Scientist: The target is a tail fiber assembly protein from Photobacterium: MPPRRWQDGAWLIRKEKQPVTGWLKTDCSQSRQFDAAAEITDDYTPDKPATRFDIWTDSGWQTDEQAKFESEVRTINNLRRQQYAQIVDPLMNEARMQRMLGDDVGAEKNEFQAQQWYERIREEHPWPQAPEGVLPPTTA

The starting design is a 75-residue minibinder: MDFENMSIKELLKILKENVSKPGSDYTLERVFIEMRKKKPSREQLKEIVEILKKAKDRSPFLKVIYEIYKKELNS

Computed backbone of the complex, before any changes:
């Protein structure tokens, strides 16, 4: 039953605020509070997107798998490149100096260490598995 | 794209097309993994080394890969 109060010899039905969230159909990152579900305008939906890459379709939210995959690859790539620059590049630079000084044995040891760190970095930050029909990223 | 079913010749084409592109590390890594499994011929190793020699200073990733293939070519 809705809550009631007595006023002027009659019962008044007090409309309770039941705040609900609506998400903008053209940009799922945009949301807004409405006083009630009936107040949600046609450009919003009460259906929560599953991911920030969701696009509104006739069937509701649908994830843009290409955009999601490209974003995940970019994140992993940035993490890997930071570690390559911090760990692998100094080992390779030292090996170059050792070869210039005639220490080929020491250079080979540092190159092997660089390769081991390269493999470890790849294992610690694996690429995401590409969803069916999604193309590899080829642009920056 | 199904890298596992590509020939070394197809993988070399993808290498050439992508080695100079920013953001290509995903594609290049898939290419190198499959090429190592398929064991390139000496002539193919020579071609790989020449491609990488021109690009190696772009990233520590390419420097490491270049050294791996250069060592294999000279072994």
């Amino acid at each position: 039953m809705p809550p009631r109060r007595w006023q002027d010899g009659a019962w008044l039905i007090r409309k309770e605020k039941q705040p609900v969230t609506g998400w903008l159909k053209t940009d799922c990152s945009q949301s807004r509070q409405f006083d009630a579900a009936a107040e949600i305008t046609d450009d919003y939906t009460p259906d929560k997107p599953a991911t920030r890459f969701d696009i509104w379709t006739d069937s509701g939210w649908q994830t843009d798998e290409q955009a999601k995959f490209e974003s995940e690859v970019r994140t992993i790539n940035n993490l890997r490149r930071q570690q390559y620059a911090q760990i692998v590049d100094p080992l390779m630079n030292e090996a170059r100096m050792q070869r210039m000084l005639g220490d080929d044995v020491g250079a080979e040891k540092n190159e092997f260490q660089a390769q081991q760190w390269y493999e470890r970095i790849r294992e610690e930050h694996p690429w995401p598995q590409a969803p069916e029909g999604v193309l590899p990223p080829t642009t920056a | 794209m199904d890298f596992e079913n590509m020939s070394i010749k197809e993988l070399l084409k993808i290498l050439k097309e992508n080695v100079s592109k920013p953001g290509s590390d995903y594609t290049l890594e898939r290419v190198f993994i499959e090429m190592r499994k398929k064991k390139p011929s000496r002539e193919q190793l020579k071609e790989i080394v020449e491609i990488l020699k021109k690009a190696k200073d772009r990233s520590p990733f390419l420097k490491v890969i270049y050294e791996i293939y250069k060592k294999e070519l000279n072994s």

Where does it sit?

Colleague: Binder helix 2 lies against the target's Trp127 and Pro136, with acidic side chains facing Arg80, Arg81 and Arg122. Binder helix 4 covers a largely hydrophobic patch around target Tyr84, Met92 and Tyr118. All structures and binding outcomes here are computed, not measured.

Scientist: How does the mutant F61L, in helix 4, fare?

Colleague: It comes out ahead in the prediction and becomes the current lead. Binder Phe61 touches target Tyr84 and Tyr118, while leucine keeps only Tyr118. That tyrosine also gains a hydrogen bond from binder Glu29 and contact with binder Phe32, so a smaller side chain may let helix 2 settle closer.

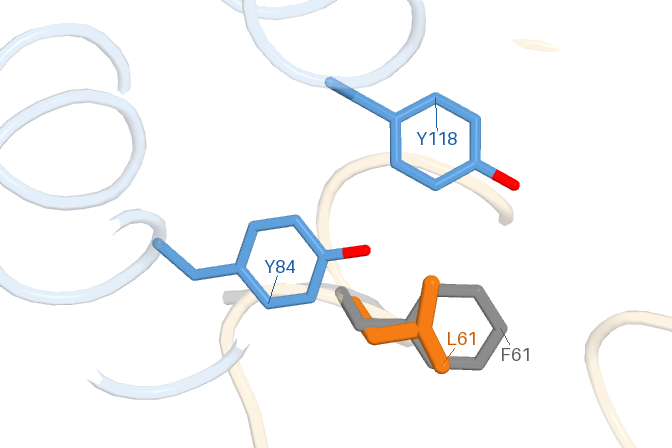
F61L beside target Tyr84 and Tyr118, with the old side chain gray, the new one orange and target residues blue. Each close-up shows one of several predicted models, with close polar atoms joined by dashes; the text counts only contacts that most of the models share.

Scientist: What about G23Q/R36M/E67K?

Colleague: That mutant falls far behind in the prediction. In a binder loop, Gln23 adds a hydrogen bond to target Asn78, but helix 2 loses the salt bridge from Arg36 to target Glu119. In helix 4, Lys67 pairs with target Glu111, yet leaves Met92 and approaches the positive Arg99. The lost bridge and new repulsion may both contribute.

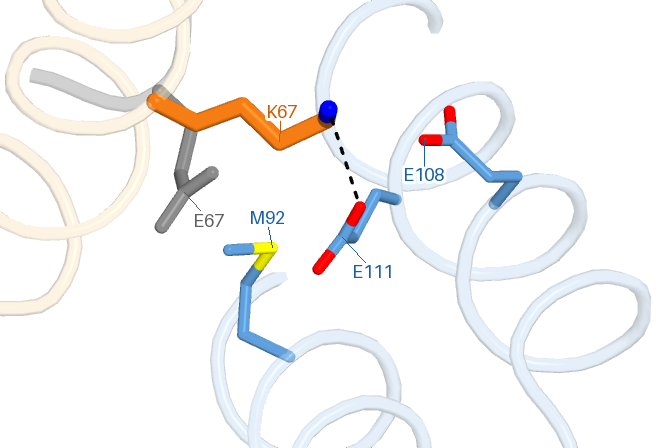
E67K with target Met92, Glu108 and Glu111.

Scientist: And T27E/F32M, both in helix 2?

Colleague: The pair is predicted to destabilize the complex severely. In the current lead, Thr27 hydrogen bonds to the backbone of target Pro137, and Phe32 rests on target Tyr118. The mutant cannot be placed reliably, so its contacts offer no explanation.

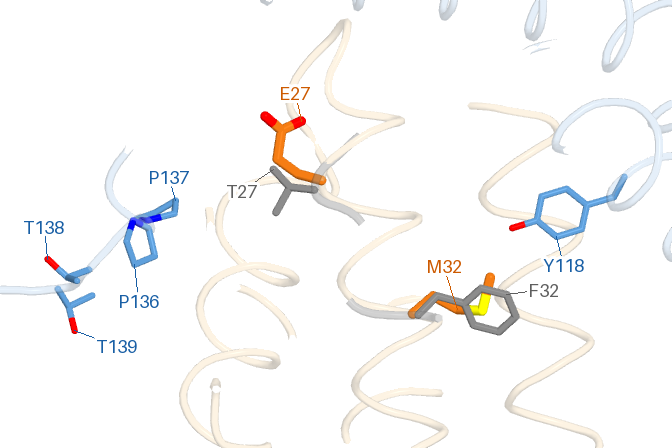
T27E/F32M with target Tyr118 and the loop from Pro136 to Thr139.

Scientist: What does T27I/E67Y do?

Colleague: It is predicted to stabilize the complex, and both edits carry forward. Binder Ile27 trades threonine's hydrogen bond for packing against target Pro136 and Thr138. Binder Glu67 touches target Met92 but sits near the like-charged Glu111. Tyrosine removes that charge, lies against target Glu111, Phe112 and Gln115, and hydrogen bonds to Glu108. Either edit could account for the gain.

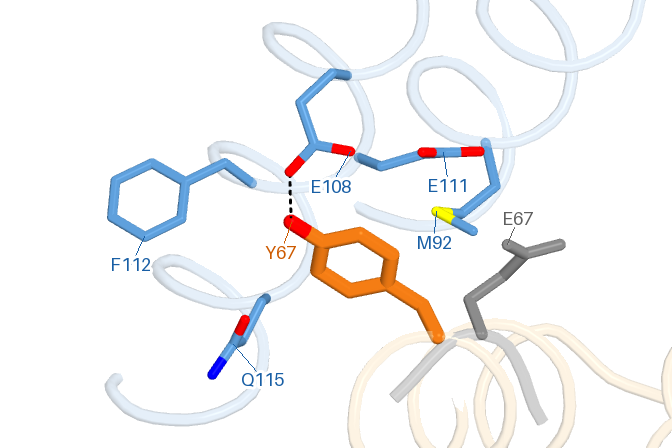
E67Y among target Met92, Glu108, Glu111, Phe112 and Gln115.

Scientist: How about K63T/V64I, in helix 4?

Colleague: It comes out behind the current lead in the prediction. Binder Ile64 keeps valine's contacts and adds target Val88 and Ala114. However, binder Thr63 retains only target Met92, giving up lysine's salt bridge to Asp89 and hydrogen bond to Asn93. The extra packing may not repay those polar losses, and binder Tyr67 also slips off target Phe112 and Gln115.

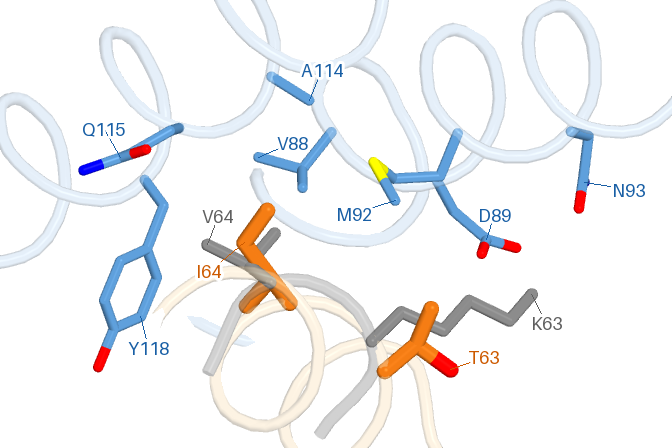
K63T/V64I with target residues including Val88, Asp89, Met92 and Asn93.

Scientist: What happens with D25L/Y26H/I27L, along helix 2?

Colleague: The prediction puts it far behind, with no dependable binding arrangement. In the current lead, Asp25 pairs with target Arg81, and Tyr26 nestles among target Phe69, Val73, Trp127, Pro136 and Pro137. Leucine cannot form that salt bridge, and the smaller, more polar histidine may suit the hydrophobic cluster poorly, but the effects cannot be separated.

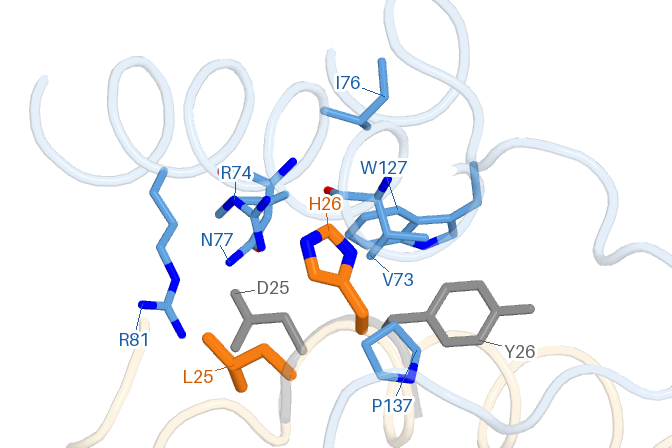
D25L/Y26H laid onto the earlier design's pose, near target Val73, Asn77, Arg81, Trp127 and Pro137.

Scientist: And G23N/I27F/Y67F?

Colleague: A large destabilization is predicted. Binder Asn23 only grazes the target, much as glycine does, while Phe27 keeps target Pro136 but loses Thr138. Lacking tyrosine's hydroxyl, binder Phe67 makes no hydrogen bond to target Glu108, and it also leaves Phe112. The hydroxyl may help position the ring, though this mutant does not isolate it.

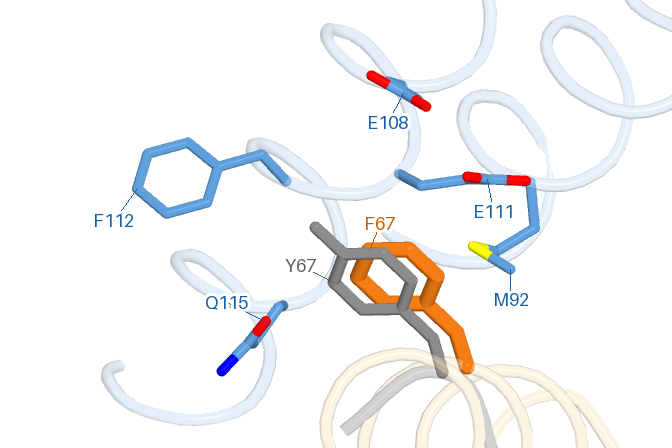
Y67F with target Glu108, Glu111, Phe112 and Gln115.

Scientist: Where does D25A/I27L/Y67Q land?

Colleague: Far behind the current lead in the prediction. Binder Ala25 gives up the salt bridge to target Arg81, and Leu27 holds only target Pro136. Binder Gln67 touches target Met92 and hydrogen bonds to Glu111, but abandons Glu108, Phe112 and Gln115. Losing both a charge pair and a broad aromatic surface plausibly explains the drop.

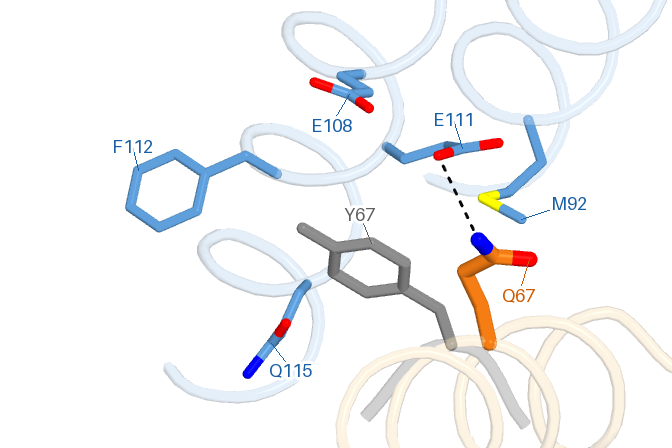
Y67Q with target Met92, Glu108, Glu111, Phe112 and Gln115.

Scientist: What about V64N/Y67V?

Colleague: It is predicted to destabilize the complex greatly, and its placement is too uncertain to read contacts from. Binder Val64 normally sits against target Met92, Gln115 and Tyr118, where a polar asparagine may be costly to bury. Valine at binder position 67 also lacks tyrosine's reach and hydroxyl.

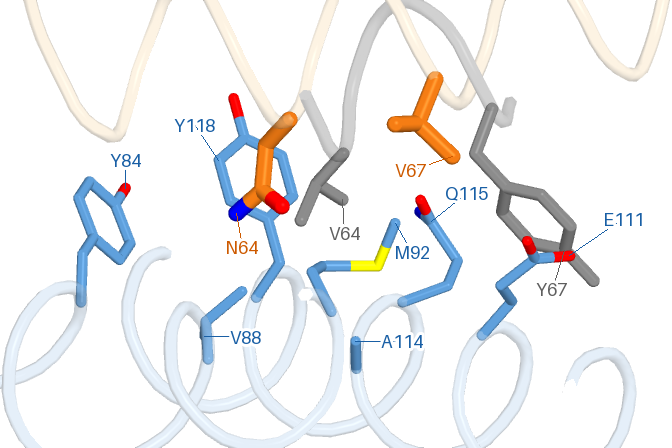
V64N/Y67V with target residues including Met92, Glu111, Gln115 and Tyr118.

Scientist: How does M1I/D25Y/K71L compare?

Colleague: It trails by a wide margin in the prediction. At the binder's N-terminus, isoleucine touches target Pro136 just as methionine does. Binder Tyr25 lies against target Arg81, Tyr84 and Trp127 but has no charge for the salt bridge, and Leu71, in helix 4, loses lysine's hydrogen bond to target Gln115. Those polar losses are the likeliest causes.

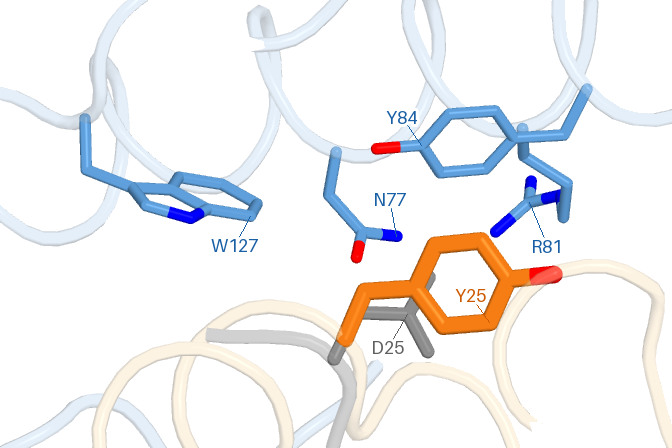
D25Y with target Asn77, Arg81, Tyr84 and Trp127.

Scientist: And N5K/E29D/L61M?

Colleague: This mutant comes out ahead in the prediction and is now the current lead. Binder Asp29, in helix 2, keeps glutamate's salt bridge to target Arg80 and hydrogen bonds to Tyr118 and Trp127, and adds a bridge to Arg122. Binder Met61 touches target Tyr84 but leaves Tyr118, which binder Ile65 picks up. Binder loop position 5 makes no lasting contact either way. The shorter acid may fit better between the arginines, but no single edit can take the credit.

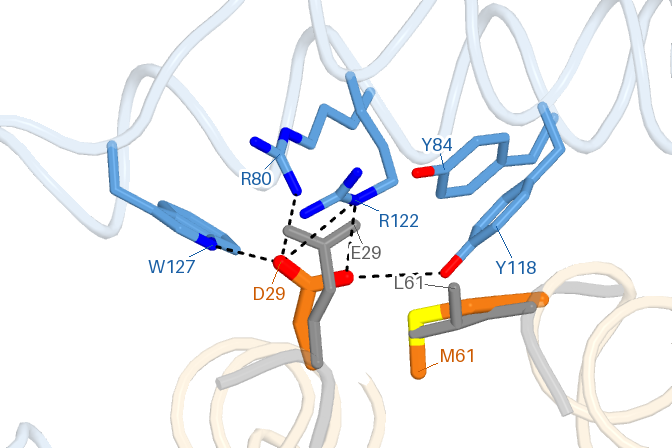
E29D/L61M with target Arg80, Tyr84, Tyr118, Arg122 and Trp127.

Scientist: What does P60G do, in helix 4?

Colleague: It is predicted to destabilize the complex. Binder Pro60 presses against target Tyr84 and Asp89, whereas glycine only brushes Val88 and Asp89. A backbone hydrogen bond appears between binder Ser59 and target Ala85, but proline's packing and rigidity seem to be worth more.

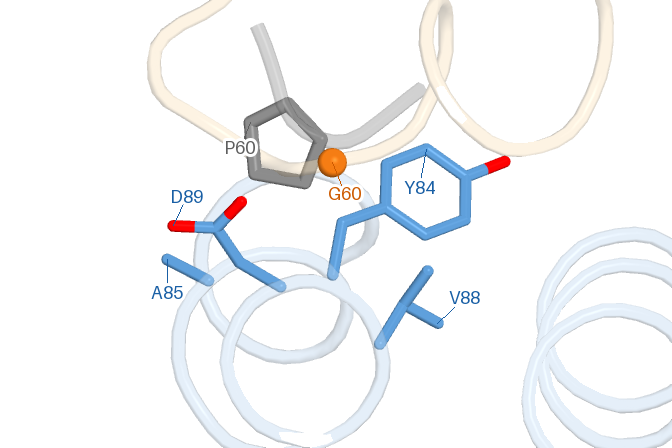
P60G with target Tyr84, Ala85, Val88 and Asp89.

Scientist: And D25E?

Colleague: It comes out about level in the prediction, so the current lead keeps Asp25. Either acid hydrogen bonds to target Asn77 and pairs with Arg81, suggesting that this position tolerates extra length when the charge is preserved.

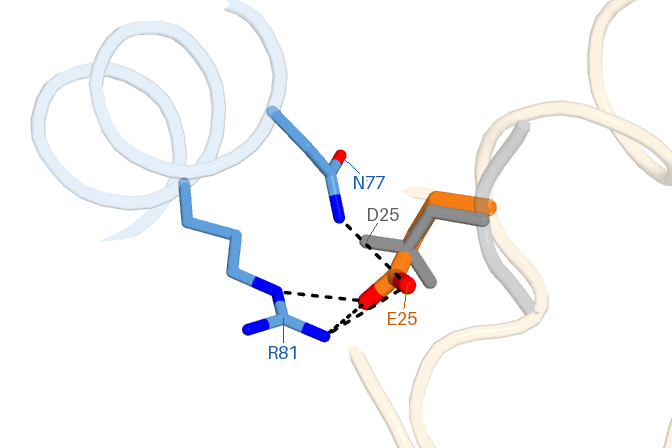
D25E with target Asn77 and Arg81.

Scientist: How about D25T/M61K/Y67N?

Colleague: The prediction leaves it far behind, without a trustworthy placement. The edits remove the binder's acid facing target Arg81 and its ring against target Phe112, and put a positive charge where binder Met61 meets target Tyr84. Any of these could hurt.

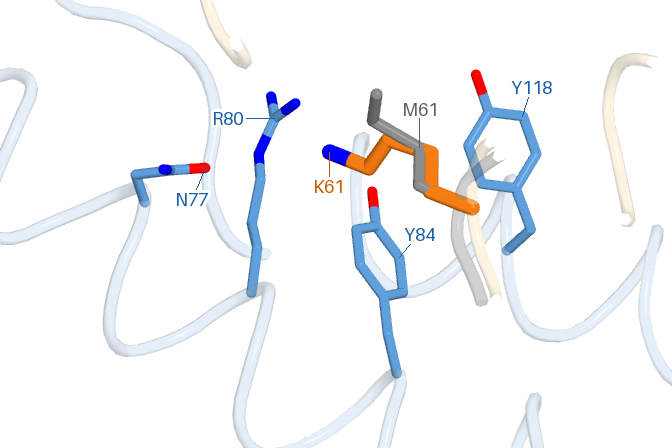
M61K laid onto the earlier design's pose, with target Asn77, Arg80, Tyr84 and Tyr118.

Scientist: What about F3K, in the N-terminal loop?

Colleague: It falls behind in the prediction. Binder Phe3 rests on target Pro136, while lysine finds no stable partner. Binder Met1 and Ile27 lose that proline too, so the phenyl ring may organize a small hydrophobic cluster around it.

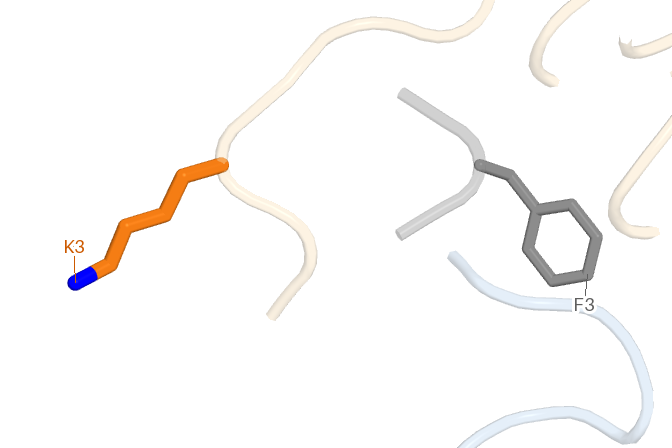
F3K with the old binder laid onto the new pose and no target residue near enough to draw.

Scientist: And I27V/M61I/Y67H?

Colleague: The combination is predicted to destabilize the complex. Binder Ile61 adds target Val88 and Tyr118, but the shorter Val27 scarcely reaches target Pro136, and binder His67 keeps only target Glu111. Binder Lys63 also loses its salt bridge to target Asp89. Together, these losses appear to outweigh the new packing.

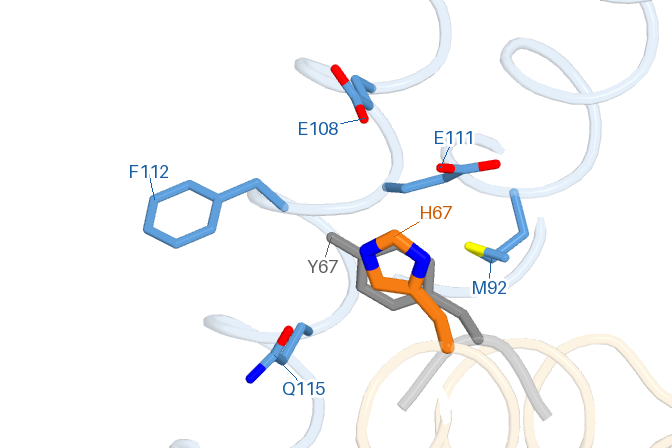
Y67H with target Met92, Glu108, Glu111, Phe112 and Gln115.

Scientist: Which design is best overall?

Colleague: The one carrying N5K/T27I/E29D/F61M/E67Y relative to the start. It comes out far ahead of the starting design in the prediction, with a confidently modelled interface.

Its sequence is: MDFEKMSIKELLKILKENVSKPGSDYILDRVFIEMRKKKPSREQLKEIVEILKKAKDRSPMLKVIYYIYKKELNS

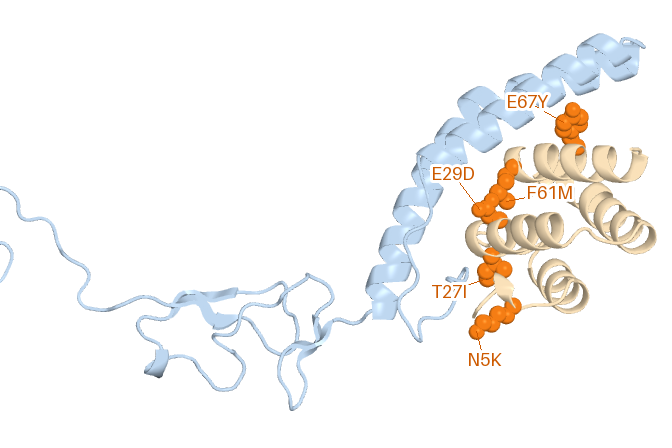
The final complex, with the target pale blue, the binder pale orange and side chains that differ from the start as orange spheres.

Scientist: So what does this target want from a binder?

Colleague: On binder helix 2, the predictions favor acids facing the arginines: aspartate or glutamate at 25 for target Arg81, and aspartate at 29 for target Arg80 and Arg122. They also favor keeping binder Arg36 opposite target Glu119, and surrounding target Pro136 with the hydrophobic side chains of binder Phe3, Tyr26 and Ile27.

On helix 4, they favor proline at 60, nonpolar side chains such as Met61 and Val64, and Lys63 to pair with target Asp89. At binder position 67 they favor tyrosine, whose ring and hydroxyl suit the surface around target Glu108 and Phe112.

The predictions argue most directly against lysine at binder position 3 and glycine at 60. They also disfavor mutants that remove the acid at 25, put polar residues at 61 or 64, or replace Tyr67. Those lessons are less certain, as is the choice of Ile27, Asp29 and Met61, because each rests on edits made together.